# Substitutions in a minibinder against a hemerythrin-like protein

The target is a hemerythrin-like domain-containing protein from Sphingomonadaceae.

Target sequence: MIPEFCAEHRALEAQAASLLAIVSAPVPDAAAVAALRWQLAQSLLDHCQREDWLIYDRLLSSGDAIATNIAWRYRQDHGLIGPAFANYIAAWPVGRINRDWVRFRTETEALLAGLAQRIEREEQVLYTHVERILARHRSVA

Starting binder sequence: SMKEKIKKVKEYLKKVKEETGLPTKSIEAIHATIVQFQKDNGVNLKALMKMAKYFVRFNLGSFLWNKRYKKRR

Modelled complex:
Amino acid sequence: MIPEFCAEHRALEAQAASLLAIVSAPVPDAAAVAALRWQLAQSLLDHCQREDWLIYDRLLSSGDAIATNIAWRYRQDHGLIGPAFANYIAAWPVGRINRDWVRFRTETEALLAGLAQRIEREEQVLYTHVERILARHRSVA
Amino acid sequence: SMKEKIKKVKEYLKKVKEETGLPTKSIEAIHATIVQFQKDNGVNLKALMKMAKYFVRFNLGSFLWNKRYKKRR
């Protein structure tokens, strides 16, 4: 379970790196942006939905006060990912991307930095508690 | 056509609003985002509906999660 989520993080990071490379170029490429944003949206939303059902719900149902507190804290921020991405998409149709490339680059960089920070915190903190809970269940079985 | 795909997404979102009670603002934001994706990418109906379901799930997740765990505070 956790190795699969980490592999999904690596794929998200690769997609983010591809988008960063495109927006770092001096010439707008709104078609490439549209394609990568579509791909990233699918991967990110699928990943986060799986985290809801396989990680957050498990921690909240664990009966462990530490795991419950961590899950509550992280889930509040996790719930903001979808709306933030939707707002970013709505704010940046192809026409505006072409017209305001430098500002688009800056906002894309900020969004993707936030994703990177979330991935890091999930692997360092959230997944550690999931592994602890899973190890505890294996020991009892 | 694009119009038919968007109409099917709108019908789905209307049903979601009726069944779940998601706020009108949330439904309108999802619809606008899906319309933008279709304009930008031109995908088939299956892919577009799958994306719409992902955005519904995110918005609904926050809504239901707040209801489910709000009273723990």

Every structure and every effect on binding described here is a computational prediction, not a measurement.

Step 1. Should D to V at position 40, in the binder's second helix, together with V to M at position 43, in the following loop, be avoided? Yes, predicted binding drops, and the starting design stays. Originally D40 forms a salt bridge with target R37, and V43 rests against target W38. The variant cannot be placed reliably on the target. Valine cannot keep the charge pairing, a plausible cause, but the methionine may share the blame.

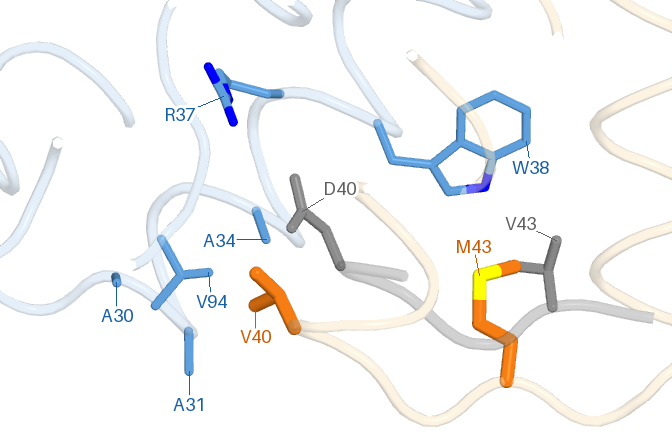
D to V at position 40 and V to M at position 43, with old side chains gray, new ones orange, and target residues including R37 and W38 blue. These views use one predicted model apiece and draw its polar contacts as dashes; some don't hold up in repeat predictions, and the text doesn't count them.

Step 2. How would F to D at position 37, in the second helix, change engagement with the target? It weakens the modelled engagement, so F37 stays. The ring lies against target W38, A41 and I89. The variant has no trustworthy pose, but burying a charge in this hydrophobic patch is likely to be costly.

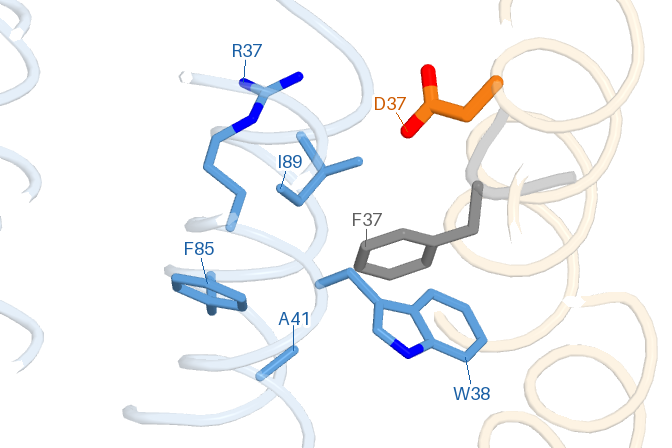
F to D at position 37, laid onto the earlier design's pose, near target W38, A41 and I89.

Step 3. Does N to F at position 59, in the third helix, hurt or help? It helps predicted binding greatly, and this becomes the best design so far. Asparagine only grazes target P83, whereas phenylalanine covers G82 and P83. Glycine and proline offer no side-chain hydrogen bonds, so a broad nonpolar ring probably suits them better. The gain comes even though binder L48 leaves target W38 and binder W65 leaves target L60.

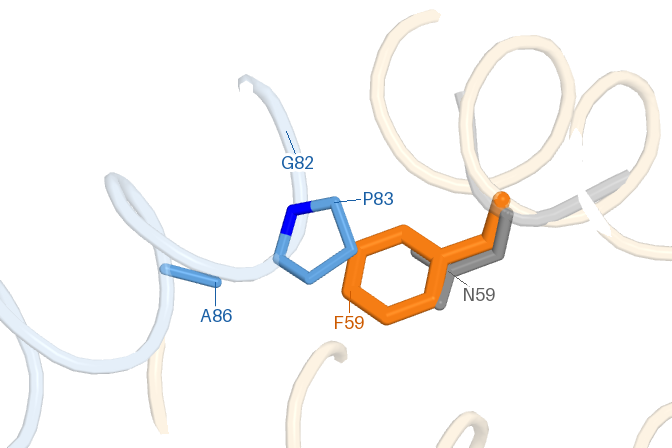
N to F at position 59, with target G82, P83 and A86.

Step 4. Does Y to R at position 69, in the third helix, give better affinity than the best design so far? No, predicted affinity is about equal, and Y69 stays. Both side chains lie against target W72, perhaps because arginine's flat charged end can stand in for a ring. Other binder residues lose contacts with target R75, G79 and G82 at no evident net cost.

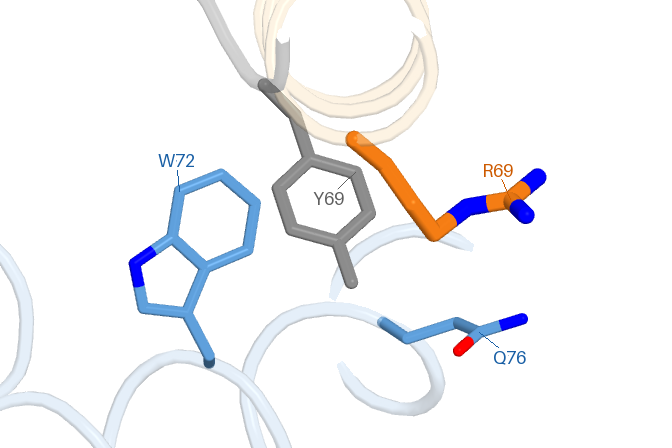
Y to R at position 69, with target W72 and Q76.

Step 5. Does F to I at position 58, in the third helix, reduce affinity? No, it raises predicted affinity, and the substitution is carried forward. Phenylalanine contacts target C48 and much of the stretch from H78 to P83, while isoleucine settles against L45, C48 and Q49. A smaller, branched side chain may seat the binder more comfortably. Consistent with this, binder N41 gains a hydrogen bond to the backbone of target A34.

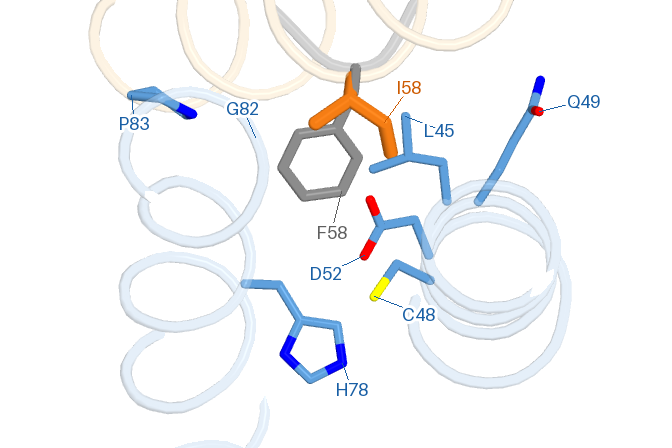
F to I at position 58, with target residues including L45, C48, Q49 and G82.

Step 6. Should R to E at position 72, at the end of the third helix, be avoided? Not necessarily: the computed effect is neutral, though it is not adopted. Arginine leans on target W72, which glutamate scarcely reaches. Neither that contact nor the positive charge seems essential.

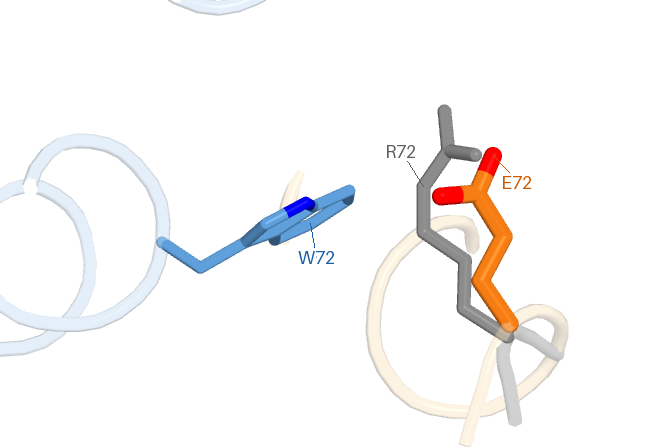
R to E at position 72, beside target W72.

Step 7. How would T to D at position 33, in the second helix, and Y to H at position 54, in the third, change engagement? They weaken it sharply in the prediction, and both are discarded. Beforehand, T33 touches target A86 and I89 and hydrogen-bonds to the A86 backbone, while Y54 lies against target L45 and hydrogen-bonds to D46. No dependable pose emerges afterward. Aspartate lacks threonine's hydroxyl and methyl groups, and histidine is shorter than tyrosine, so either or both could be responsible.

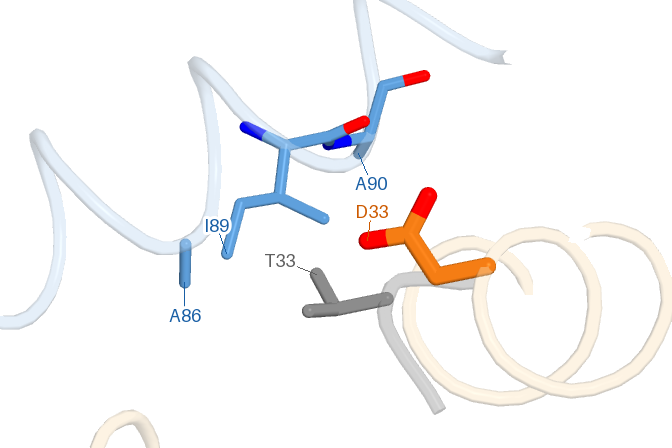
T to D at position 33, with target A86, I89 and A90.

Step 8. Does R to H at position 72 hurt or help? Neither, as modelled, so arginine remains. Histidine keeps the contact with target W72 and adds a hydrogen bond to it. Elsewhere, binder D40 meets target V94 and binder S62 leaves target G79. This helix end again appears tolerant.

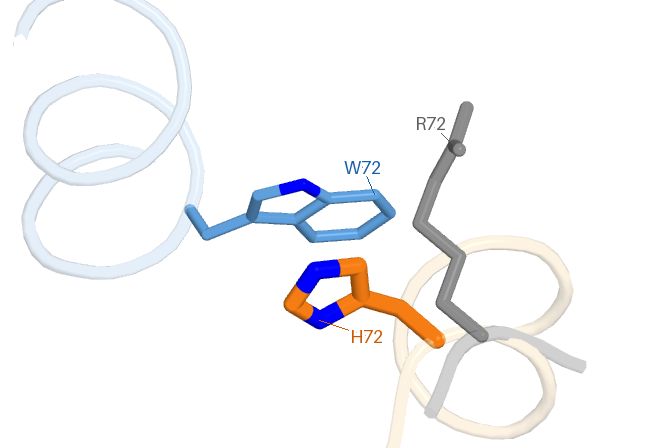
R to H at position 72, beside target W72.

Step 9. Does I to V at position 58 improve on the affinity of the best design so far? No, predicted affinity is about the same, and I58 stays. The shorter valine keeps target L45 but loses C48 and Q49. Among other shifts, binder Y54 loses its hydrogen bond to target D46, while binder R68 gains a salt bridge with target D57. These changes may offset one another, and either branched side chain seems adequate.

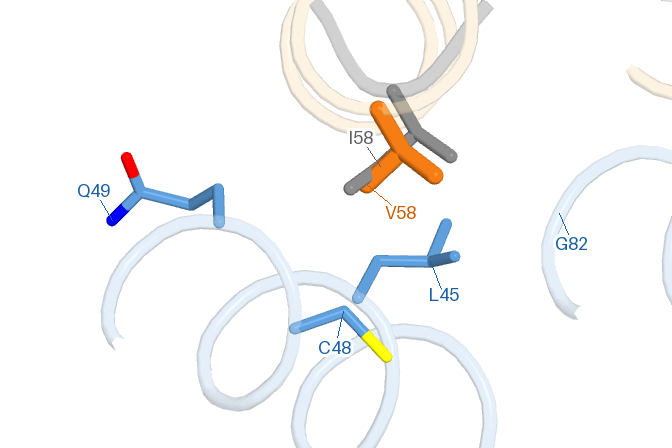
I to V at position 58, with target L45, C48, Q49 and G82.

Step 10. Does M to F at position 51, in the third helix, reduce affinity? Yes, predicted affinity falls steeply, so M51 stays. Methionine fits against target W38, A41 and Q42, and phenylalanine touches these plus L45. However, binder N41 loses its hydrogen bond to target A34, binder I58 shifts from target C48 toward G82 and P83, and binder F59 leaves G82. The rigid ring may disturb the overall fit where flexible methionine can adapt.

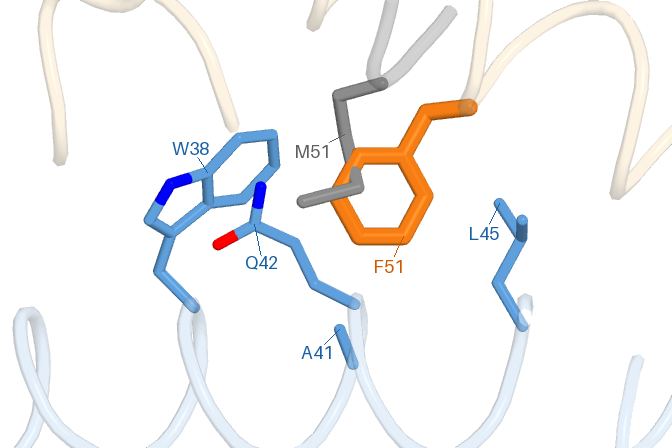
M to F at position 51, with target W38, A41, Q42 and L45.

Step 11. Should A to L at position 29, in the second helix, together with Y to K at position 54, be avoided? No, the pair boosts predicted binding, and both are carried forward. Alanine just brushes target A86, whereas leucine packs against A86 and N87. Lysine keeps tyrosine's contact with target L45 and replaces the hydrogen bond to D46 with a salt bridge. Added packing and charge pairing are both plausible benefits, but this step cannot separate them.

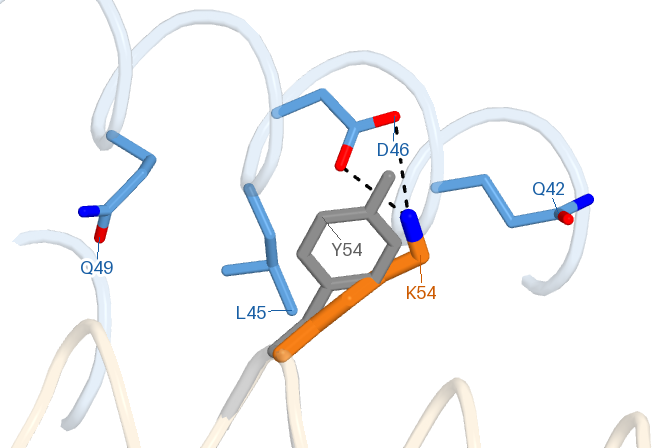
Y to K at position 54, with target Q42, L45, D46 and Q49.

Step 12. How would N to F at position 41, in the second helix, change engagement? Modelled engagement is essentially unchanged, and N41 stays. Both residues contact target A34 and W38. Phenylalanine gives up the hydrogen bond to the A34 backbone but reaches A35, while binder D40 gains a hydrogen bond to the backbone of target V94. The trade appears even.

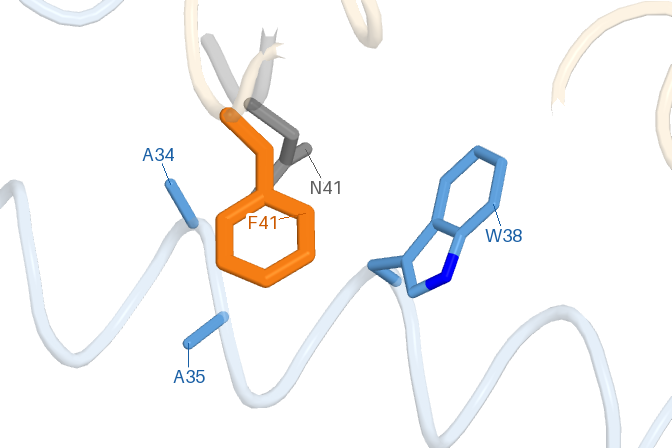
N to F at position 41, with target A34, A35 and W38.

Step 13. Do A to W at position 32, in the second helix, and G to N at position 61, in the third, hurt or help? Predicted binding holds level, and the pair is not kept. Tryptophan rests on target A90, which alanine hardly reaches. Asparagine hydrogen-bonds to target D52, while glycine's backbone bond to target R75 disappears. The contacts do not explain why the added bulk brings no net gain.

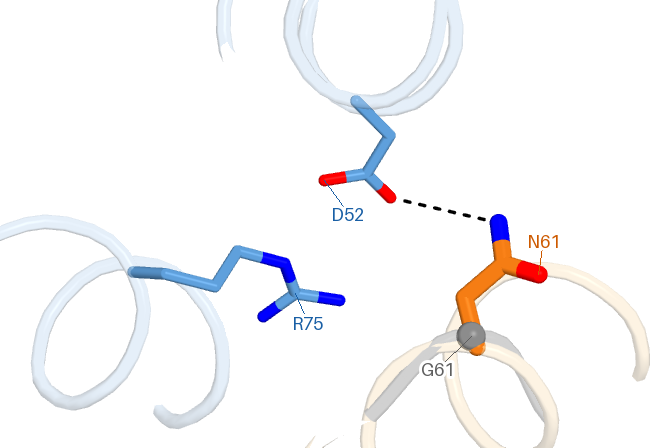
G to N at position 61, with target D52 and R75.

Step 14. Do S to Q at position 62 and Y to R at position 69, both in the third helix, give better affinity than the best design so far? No, computed affinity is about equal, and neither is kept. Serine only skims target R75 and G79, whereas glutamine hydrogen-bonds to the first and packs against the second. Arginine keeps the contact with target W72 and adds a hydrogen bond to Q76. Such bonds may do little more than replace bonds to water.

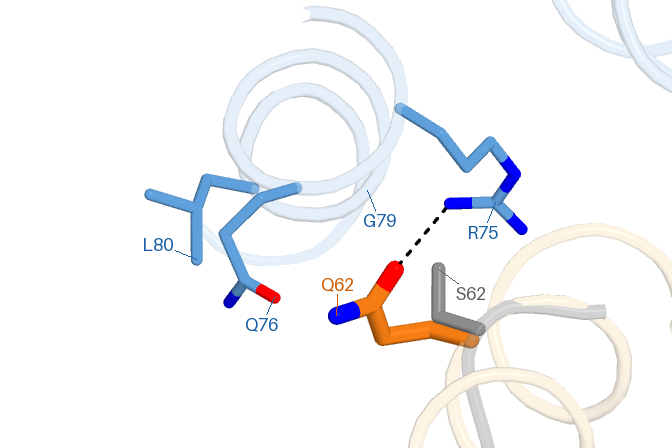
S to Q at position 62, with target R75, Q76, G79 and L80.

Step 15. Does F to L at position 55, in the third helix, reduce affinity? No, predicted affinity stays much as it is, and F55 remains. Phenylalanine spans target L45, F85 and A86, while leucine holds only L45. A hydrophobic contact there may be enough.

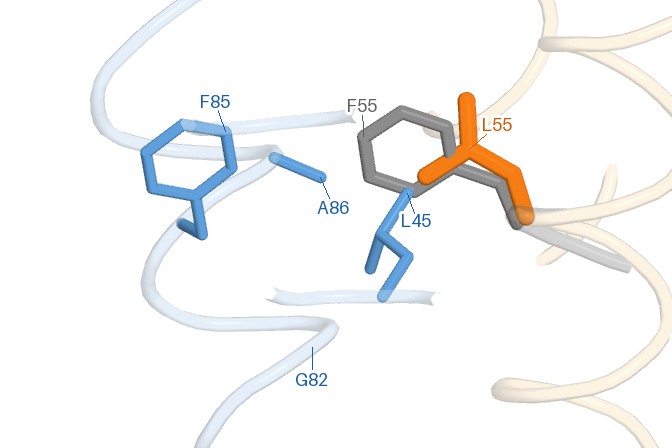
F to L at position 55, with target L45, G82, F85 and A86.

Step 16. Should R to Q at position 73, the binder's terminal residue, be avoided? Not necessarily: it is predicted to be neutral, and R73 stays. Neither side chain makes lasting contact with the target, which probably explains the indifference.

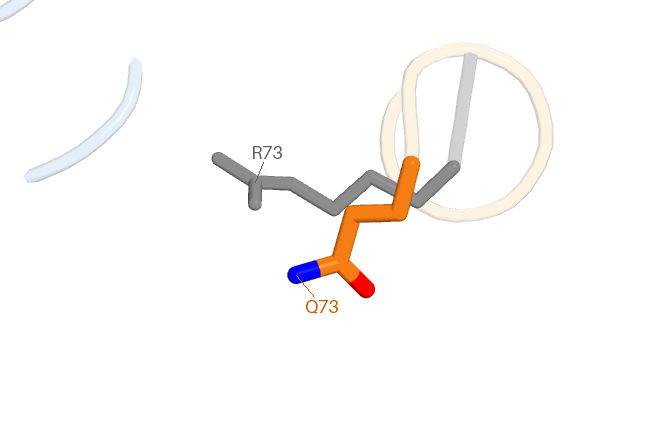
R to Q at position 73, with no target residue close enough to be drawn.

The best design overall comes from step 11 and carries L29, K54, I58 and F59. It is predicted to bind far better than the start, with a confidently modelled interface.

Final binder sequence: SMKEKIKKVKEYLKKVKEETGLPTKSIELIHATIVQFQKDNGVNLKALMKMAKKFVRIFLGSFLWNKRYKKRR

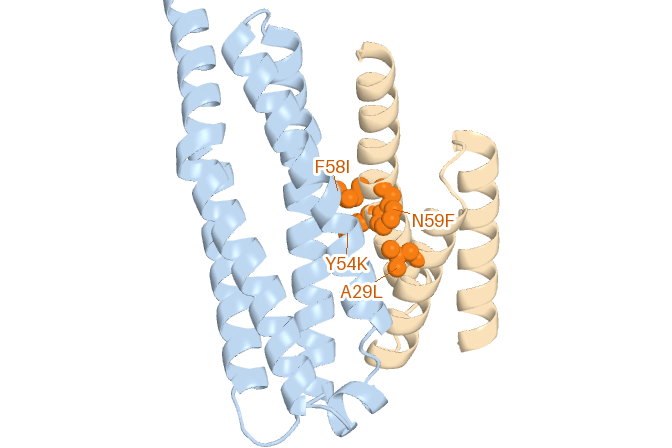
The final complex, with the target pale blue, the binder pale orange, and side chains that differ from the start as orange spheres.

The predictions favor a hydrophobic face built from the binder's second and third helices. It places phenylalanine at position 37 against target W38, A41 and I89, flexible methionine at 51 beside target W38, a compact branched residue at 58 against target L45, and phenylalanine at 59 over target G82 and P83. Position 55 accepts phenylalanine or leucine. Around this core, the favored design pairs binder D40 with target R37 and binder K54 with target D46, and sets binder L29 and T33 against target A86, although these positions are tested only in paired substitutions.

The predictions disfavor aspartate at 37 and phenylalanine at 51 or 58, as well as the binder combinations V40 with M43 and D33 with H54. The substitutions tried at 32, 41, 61, 62, 69, 72 and 73 change little, even when they add hydrogen bonds, which suggests attending first to the fit of the hydrophobic core.